# Side-chain replacements in an antibody Fv modelled against an ArsR family regulator

The target was an ArsR family transcriptional regulator from Alteraurantiacibacter. Its site was largely helical, with adjoining loops, and mixed charged side chains with nonpolar patches.

Target sequence: MNESLDPKLDQAFAALSDPTRRAILRQLARGEASVGEIALHHPISQPAISRHLKVLEEAGLVETVRSAQARPRRLRPDGMVRAQRFLDEMAAYWPDRFDRLGQFLEQERDHK

Starting Fv: VH: QVQLQQSGAELVKPGASVKLSCKASGYTSTDYGMYWVKQRPGQGLEWIGEIIVDFGIINFNEKFKSKATLTVDKSSSTAYMQLSSLTSEDSAVYYCTRNDEKLYWGQGTLVTVSA VL: DIQMTQSPASLSVSVGETVTITCRASENINYDLAWYQQKQGKSPQLLVYAAKKLEDGVPSRFSGSGSGTQYSLKINSLQSEDFGSYYCQHGDEDPKTFGGGTKLEIK

Folding the sequences together gives this model.
């Protein structure tokens, strides 16, 4: 109804709108990693990686695991839910149109 | 090419405040992230804090939390750092830096606190 | 806060020598270490990031190494333009502290 009242959804899409941040998310999908370990796989400095991770954490997509002497980052298990729900809602229009076409074709076969 | 242009040198009295500026140009990022570094003569570098205004992120080294205030004017692409209640310990060169794809540094602003 | 202990504080060396500067973190920083060079009157410049990756345009005589809490910057066959100050910095968590610096002077 009023999407302007969902700042967390805005943050999620803003965080996803950067190719470096999307690459970081793909890496973290394979396992948790520290800022320095992430920087080993990207052609940008670790201060820039640290900034991207702060943005991803603020958007609720990534979290820091503090255990023992390590501070790896990992995907939050529920970080994508809000954005995914919005995308699923929009996608319903296209499957519904194909479903109506399919029902029409089934009805044509039944008259014969 | 990214450029960070800082404001000119400041000569100020103890107890005053000063507002330093850092204008960014020539970059493609829209998040306007900026962090600040202090360097006293004959001493090393100190990280002061960071602002990423589009995401509401402001972080400080605890040492500077009551000393420095960080803001950004997005319309002019200018970051500001205000230093309050100045003492001789605040006499230093202050750098702004931007951590985009590359790390960019301003030219530094000399602040001198003198009676 | 993670403290960075950098040594030596200063070196007086000749052109052509090999120099090693060390930086020890009070906690494991997992390669999250950068090295900067600062020439007198200039802003710092990034040399090495992720402990061992050279920034574009940095000569191959510079190399970074280390893991965990112990890191080093090595300068092989020192050149006259390499004199200045060197700093390490971690970025694993805030504050992103620097080492105390190493002043590299001509003998």
């Amino acid at each position: 109804m009023n999407e302007s009242l969902d700042p967390k959804l805005d943050q999620a899409f803003a965080a996803l709108s950067d190719p470096t941040r999307r690459a970081i998310l793909r890496q973290l999908a394979r396992g948790e990693a520290s800022v320095g370990e992430i920087a080993l796989h990207h052609p940008i400095s670790q201060p820039a990686i640290s900034r991207h991770l702060k943005v991803l954490e603020e958007a609720g997509l990534v979290e820091t695991v503090r255990s023992a002497q390590a501070r790896p980052r990992r995907l939050r298990p529920d970080g994508m839910v809000r954005a995914q729900r919005f995308l699923d809602e929009m996608a319903a229009y296209w499957p519904d149109r194909f479903d109506r076409l399919g029902q029409f074709l089934e009805q044509e076969r039944d008259h014969k | 090419q990214v450029q960070l242009q800082q404001s000119g040198a400041e000569l100020v009295k103890p107890g005053a405040s000063v507002k330093l500026s850092c204008k960014a140009s020539g970059y493609t990022s829209t998040d306007y992230g900026m962090y600040w570094v202090k360097q006293r003569p004959g001493q090393g570098l100190e990280w002061i804090g960071e602002i990423i205004v589009d995401f509401g992120i402001i972080n400080f080294n605890e040492k500077f939390k009551s000393k420095a205030t960080l803001t950004v004017d997005k319309s002019s692409s200018t970051a500001y750092m205000q230093l309050s209640s100045l003492t001789s310990e605040d006499s230093a060169v202050y750098y702004c830096t931007r951590n985009d794809e590359k790390l960019y540094w301003g030219q530094g602003t000399l602040v001198t606190v003198s009676a | 806060d993670i403290q960075m202990t950098q040594s030596p504080a200063s070196l007086s060396v000749s052109v052509g020598e090999t120099v090693t500067i060390t930086c020890r973190a009070s906690e494991n920083i997992n390669y999250d270490l950068a090295w900067y060079q600062q020439k007198q009157g200039k802003s710092p410049q990034l040399l090495v990031y992720a402990a061992k990756k050279l920034e574009d345009g940095v000569p191959s005589r510079f190399s970074g190494s280390g893991s965990g809490t112990q890191y080093s910057l090595k300068i092989n066959s020192l050149q006259s333009e390499d004199f200045g100050s060197y700093y390490c910095q971690h970025g694993d968590e805030d504050p992103k502290t620097f080492g105390g610096g190493t002043k590299l002077e001509i003998k």

Numbering runs sequentially along each chain. Antibody residues are labelled heavy-chain or light-chain, and unlabelled residues belong to the target. All structures and binding outcomes came from computation, not from experiment. Each round was built on and compared with the template, the best design up to that point.

## Round 1: light-chain G91N

Light-chain G91N left predicted affinity essentially unchanged. The glycine in CDR-L3 had grazed V35 and S50, and asparagine added only marginal contact with Q46 and P47. Heavy-chain E101 lost its packing against I44. The template was retained.

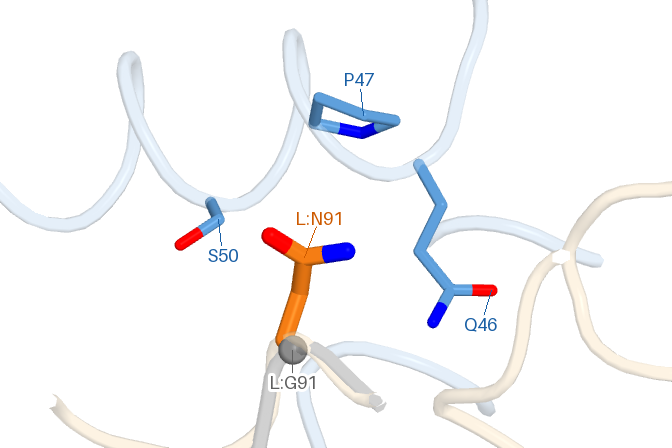
Light-chain G91N near Q46, P47 and S50, with the old side chain gray, the new one orange and target residues blue. Dashes in these pictures mark polar contacts in a single prediction; only those that persist from model to model count as bonds in the text.

## Round 2: light-chain N30S

The calculation was indifferent to light-chain N30S, and the template stayed. Serine gave up packing against S34 but kept the backbone hydrogen bond to it, an interaction that needs no particular side chain.

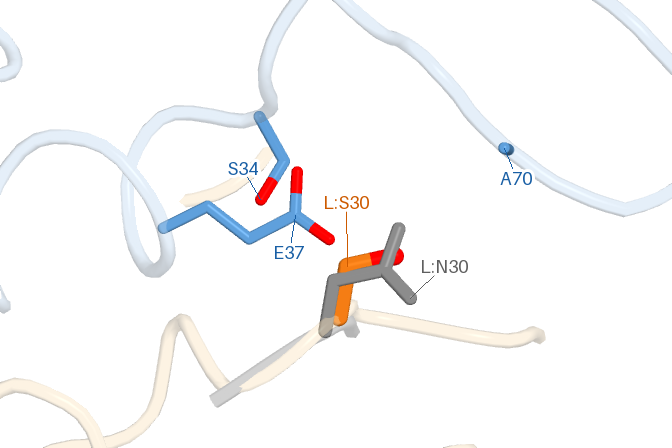
Light-chain N30S beside S34, E37 and A70.

## Round 3: heavy-chain I57T

Heavy-chain I57T had no clear effect on predicted affinity and was not kept. Isoleucine in CDR-H2 had rested against K54, V55 and E58, whereas the smaller threonine only brushed E58. That packing apparently contributed little.

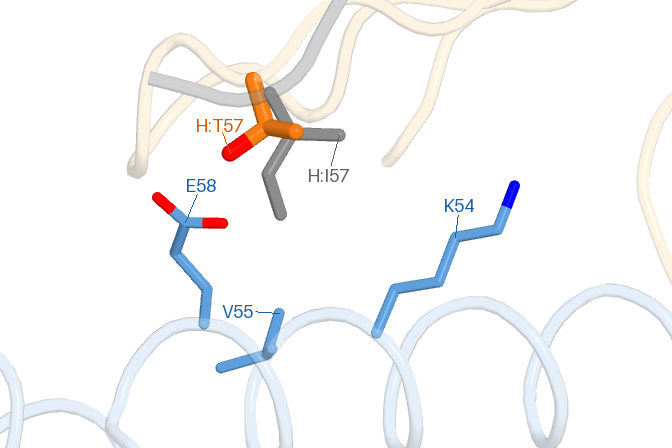
Heavy-chain I57T facing K54, V55 and E58.

## Round 4: light-chain Y49W and D92N

With light-chain Y49W and D92N, predicted stability stayed level. Tryptophan extended the framework tyrosine's contact with I44, S45 and Q46 to A39 and P43. Asparagine lost the aspartate's salt bridges to R71 and R73, packing against A70 and R71 instead. Gains and losses may have cancelled, and neither replacement was adopted.

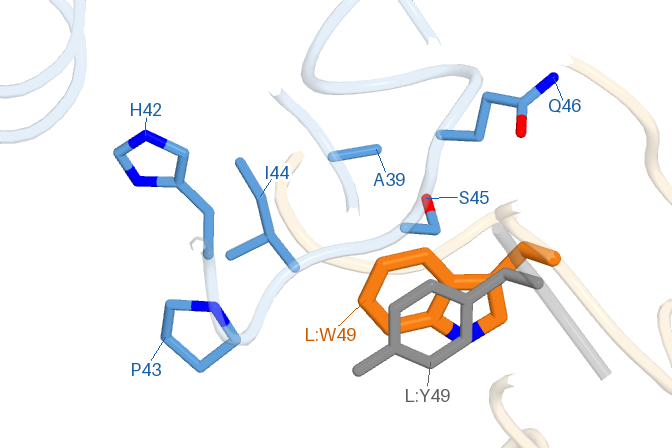
Light-chain Y49W with A39 and the stretch from H42 to Q46.

## Round 5: heavy-chain N99D and light-chain K96Y

Heavy-chain N99D and light-chain K96Y together increased predicted affinity. Aspartate in CDR-H3 kept the packing against P47, A48 and R51 while exchanging hydrogen bonds for a salt bridge to R51. The CDR-L3 lysine had sat near the like-charged K54, and tyrosine formed a hydrogen bond there instead. Both changes plausibly suited this basic helix, though their shares were not separated. The pair entered the template.

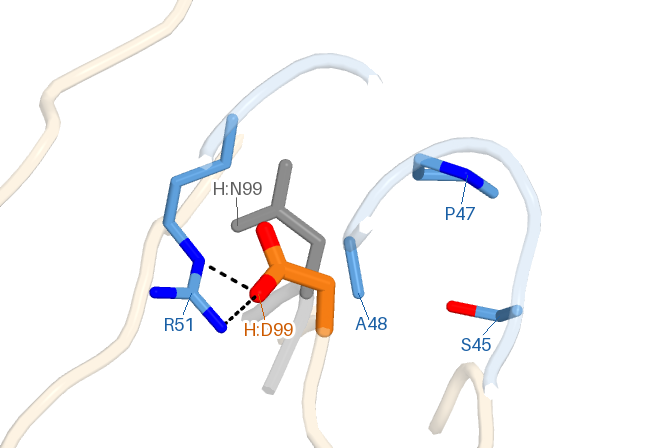
Heavy-chain N99D among S45, P47, A48 and R51.

## Round 6: light-chain N30D and Y31N

Light-chain N30D with Y31N was neither favored nor disfavored by the calculation. Aspartate packed against S34 without the earlier backbone hydrogen bond, and asparagine largely gave up the tyrosine's contact with G36 and E37. New packing elsewhere, including heavy-chain F55 against A15, may have compensated. The template was unchanged.

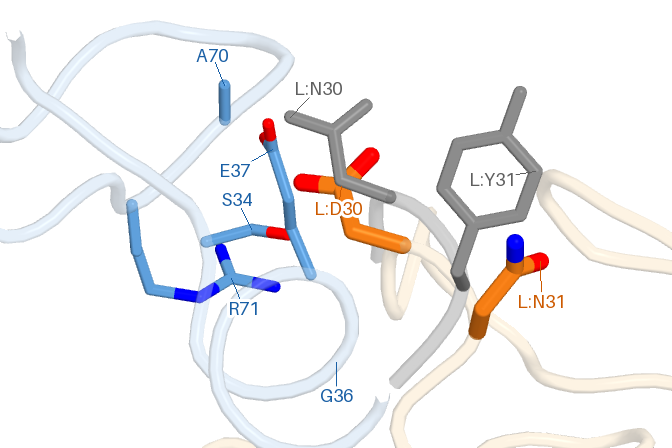
Light-chain N30D and Y31N near S34, G36, E37, A70 and R71.

## Round 7: heavy-chain D54L

Heavy-chain D54L was predicted to stabilize the complex. The CDR-H2 aspartate had made no lasting target contact, whereas leucine packed against V55. Neighboring heavy-chain F55 also reached Q11 and E58, although heavy-chain I57 lost contact with V55. A hydrocarbon side chain probably suited this nonpolar patch better than an unpaired charge. The replacement was carried forward.

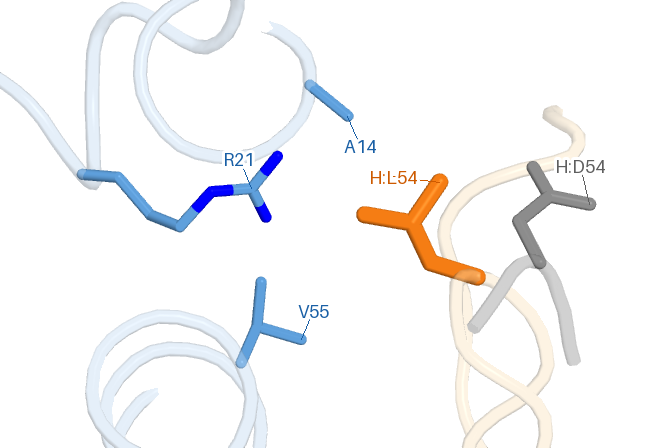
Heavy-chain D54L with A14, R21 and V55.

## Round 8: heavy-chain Y32R, I52F and L54Q

Predicted affinity fell sharply with heavy-chain Y32R, I52F and L54Q, and the set was dropped. Arginine, replacing a tyrosine that had skimmed R51, paired with D18 but approached the positive R21. Phenylalanine packed against R51 and V55 rather than R51 and K54, while glutamine lost the leucine's V55 contact. Heavy-chain D31 also lost its salt bridge and backbone hydrogen bond to R51. Any of these changes could have contributed.

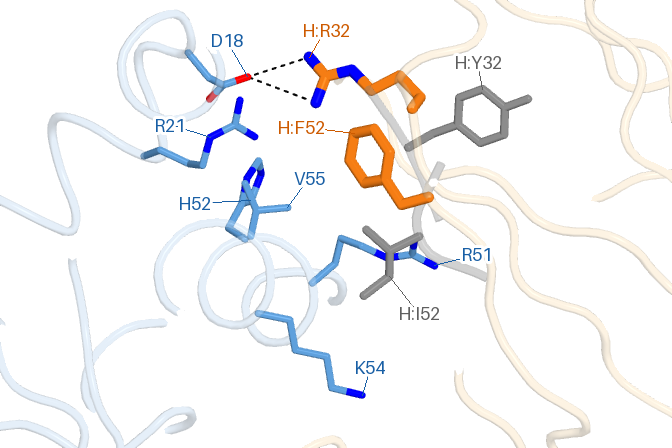
Heavy-chain I52F and Y32R with D18, R21, R51, H52, K54 and V55.

## Round 9: light-chain N30S, D32S and G91N

The combination of light-chain N30S, D32S and G91N was favored by the calculation and became the template. Light-chain S30 preserved the hydrogen bonds to S34 and E37. Light-chain S32 kept the bond to the G36 backbone but gave up the aspartate's contacts with V35 and Q46. Light-chain N91 now packed against Q46 and retained the backbone bond to S50.

The replacements at light-chain 30 and 91 had each been neutral on the starting design. The gain could therefore have reflected removal of an acid near E37, cooperation among the replacements, or the altered template.

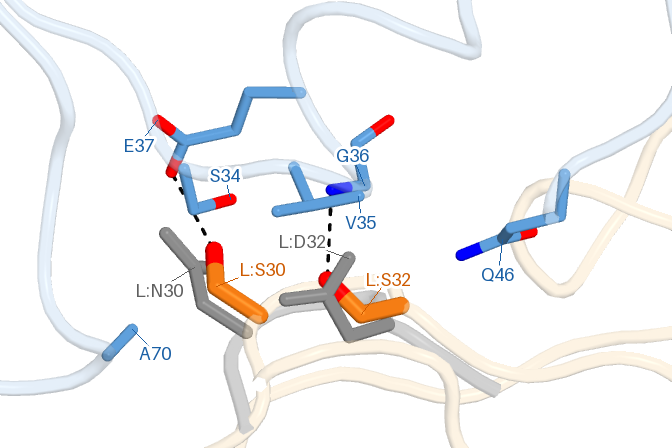
Light-chain N30S and D32S near S34, V35, G36, E37, Q46 and A70.

## Round 10: heavy-chain G33Q and D99L

Heavy-chain G33Q with D99L decreased predicted affinity. Glutamine packed against R51, which glycine had scarcely reached. Leucine kept contact with P47 but lost the aspartate's packing against A48 and R51 and its salt bridge. Removing a counter-charge from R51 was a plausible cause, though it was not tested alone. The template stood.

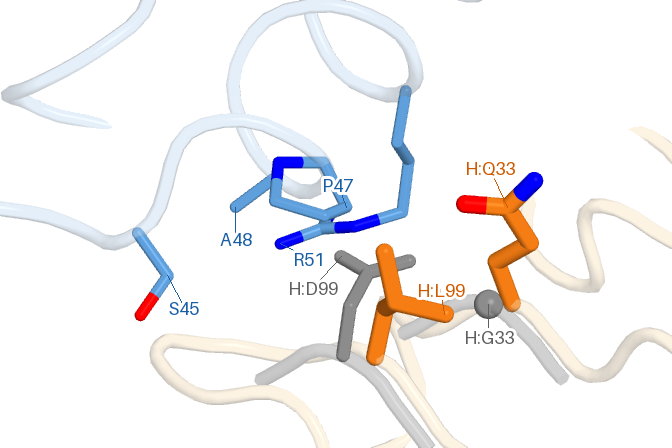
Heavy-chain D99L and G33Q around S45, P47, A48 and R51.

## Round 11: heavy-chain F55K, D100A and K102L

Heavy-chain F55K, D100A and K102L were predicted to destabilize the complex strongly and were discarded. Phenylalanine had covered Q11, A14, V55, E58 and A59, of which lysine retained only Q11. The other two positions, in CDR-H3, had little target contact before or after. Loss of the aromatic packing was thus the likeliest explanation, although effects on loop shape remained possible.

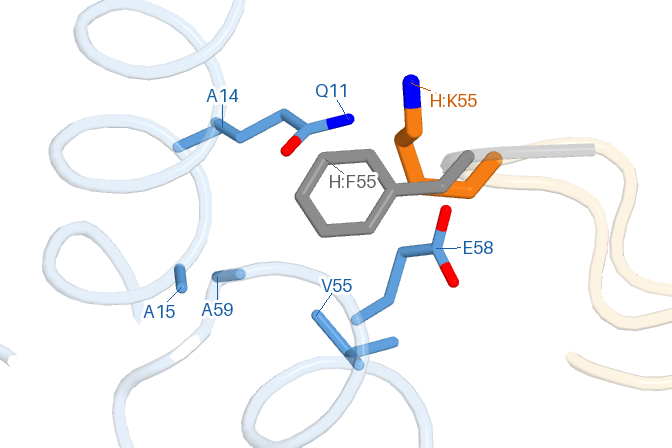
Heavy-chain F55K facing Q11, A14, A15, V55, E58 and A59.

## Round 12: heavy-chain E101L, light-chain N28E and N91M

The calculation disfavored heavy-chain E101L combined with light-chain N28E and N91M, so the template remained. Leucine removed a negative charge near D18 but loosened the packing against I44. Glutamate lost the asparagine's hydrogen bond to Q69 while gaining contact with A70. Methionine added P47 to the existing Q46 and S50 contacts. These mixed changes pointed to no single cause.

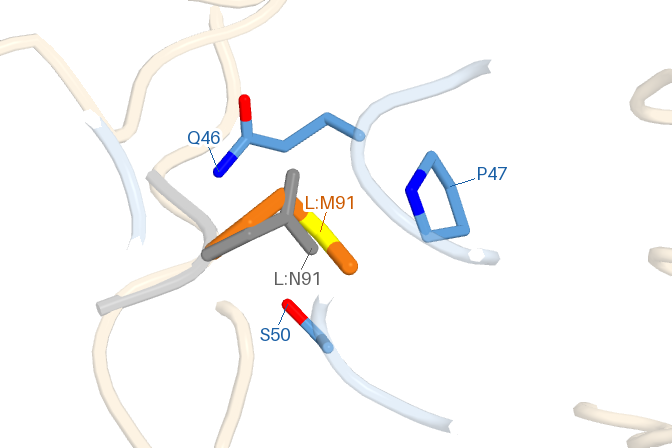
Light-chain N91M beside Q46, P47 and S50.

## Round 13: light-chain K52L

Predicted affinity held steady after light-chain K52L, which was not retained. Both side chains packed against L40 from CDR-L2, suggesting that the hydrocarbon portion of lysine already served this contact adequately.

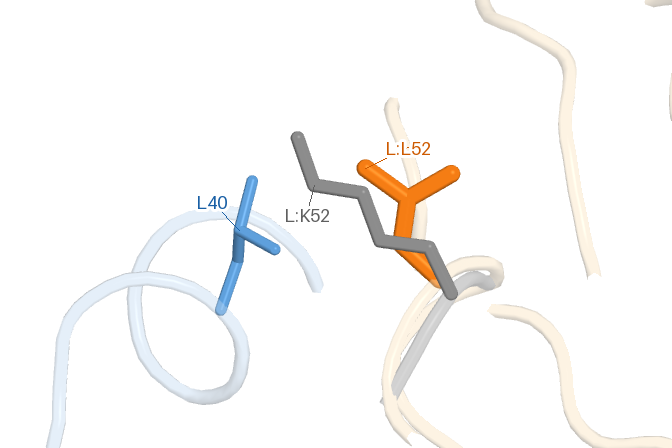
Light-chain K52L next to L40.

## Round 14: light-chain S32L, L33Y and D92R

Light-chain S32L, L33Y and D92R caused a large decrease in predicted affinity. Leucine traded the serine's hydrogen bond to the G36 backbone for packing against V35, and tyrosine turned a glancing Q46 contact into a backbone hydrogen bond. Arginine lost the aspartate's salt bridge to R71 and backbone bond to R73. Light-chain E27 and N28 also lost their bonds to R71. Charge reversal beside these arginines may have displaced the neighboring loop. None of the replacements was kept.

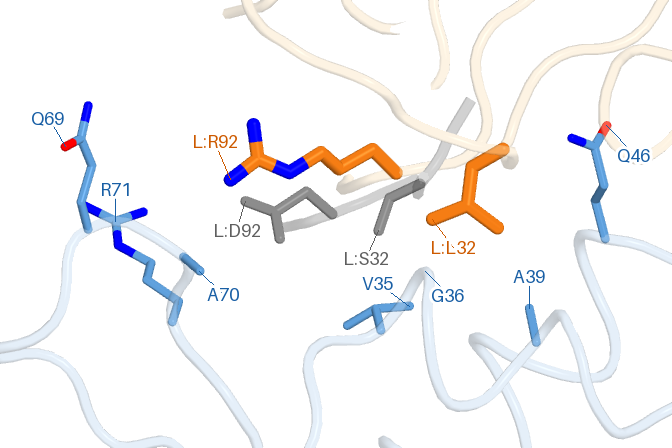
Light-chain D92R and S32L with V35, G36, A39, Q46, Q69, A70 and R71.

## Round 15: heavy-chain G33P and L103F, light-chain Y31R

Heavy-chain G33P and L103F, together with light-chain Y31R, were strongly disfavored by the calculation and set aside. Proline gained packing against R51, and phenylalanine contacted P47 as leucine had. Arginine lost the tyrosine's packing against G36 and L40. Heavy-chain E50 gained a salt bridge to R51, but heavy-chain D31 lost its bonds to that residue, as in round 8. The rigid proline may have distorted CDR-H1.

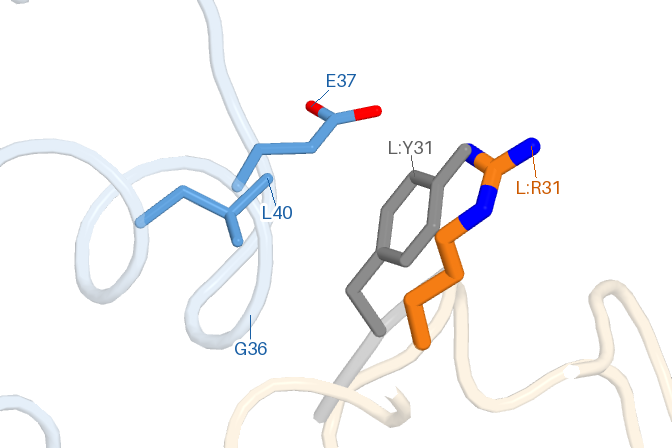
Light-chain Y31R near G36, E37 and L40.

## Round 16: heavy-chain L54F, light-chain Y31F and N91E

Heavy-chain L54F with light-chain Y31F and N91E was predicted to destabilize the complex. Heavy-chain F54 added A14 to the V55 contact, and light-chain F31 preserved the packing against G36 and L40. Glutamate gained contact with P47 but lost the backbone hydrogen bond to S50. That loss, or a charge without a partner, may have outweighed the extra packing. The template was kept.

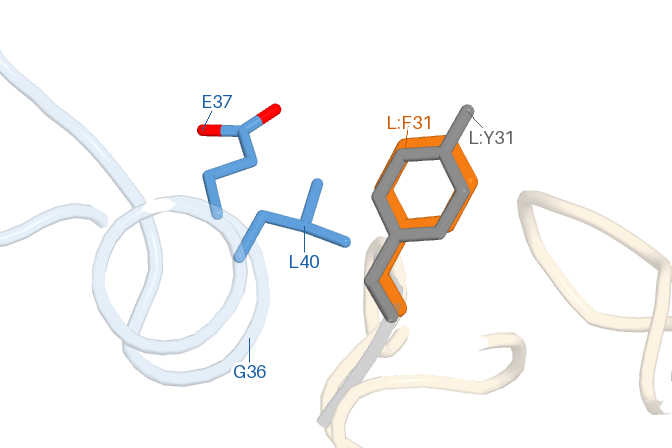
Light-chain Y31F with G36, E37 and L40.

## Final design

The best design was the round 9 template, with predicted affinity far above the start and a confidently modelled interface. It carried heavy-chain D54L and N99D and light-chain N30S, D32S, G91N and K96Y.

Final Fv: VH: QVQLQQSGAELVKPGASVKLSCKASGYTSTDYGMYWVKQRPGQGLEWIGEIIVLFGIINFNEKFKSKATLTVDKSSSTAYMQLSSLTSEDSAVYYCTRDDEKLYWGQGTLVTVSA VL: DIQMTQSPASLSVSVGETVTITCRASENISYSLAWYQQKQGKSPQLLVYAAKKLEDGVPSRFSGSGSGTQYSLKINSLQSEDFGSYYCQHNDEDPYTFGGGTKLEIK

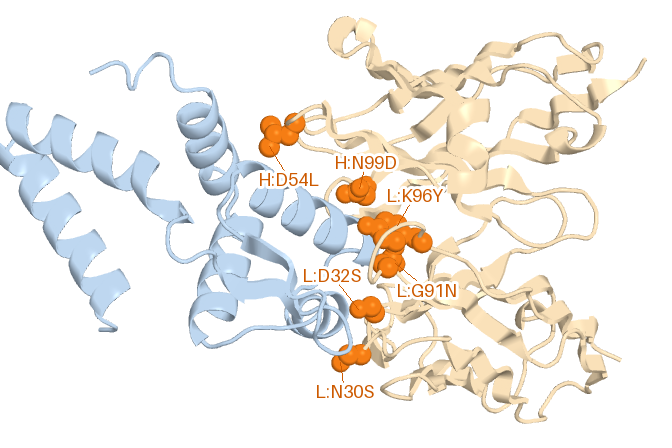
The final complex, with the target pale blue, the binder pale orange and side chains that differ from the start as orange spheres.

## What the predictions favored

The predictions favored acidic or hydrogen-bonding partners for the target's basic residues. Heavy-chain D31 and D99 paired with R51, while heavy-chain E50 and light-chain D94 and Y96 met K54. Light-chain E27, D92 and E93 engaged R71, although asparagine at light-chain 92 was tolerated alongside light-chain Y49W.

The patch around A14 and V55 suited nonpolar side chains, namely heavy-chain L54 and F55. The leucine was the only replacement to raise predicted affinity on its own. Small polar residues at light-chain 30 and 32 and asparagine at light-chain 91 were favored as a set near G36, E37 and Q46. Heavy-chain 57 and light-chain 52 each tolerated an alternative.

Disfavored designs put a positive charge at light-chain 92 or heavy-chain 55, removed the acid at heavy-chain 99, or separated heavy-chain D31 from R51. Each involved several replacements, so these features to avoid remained inferences.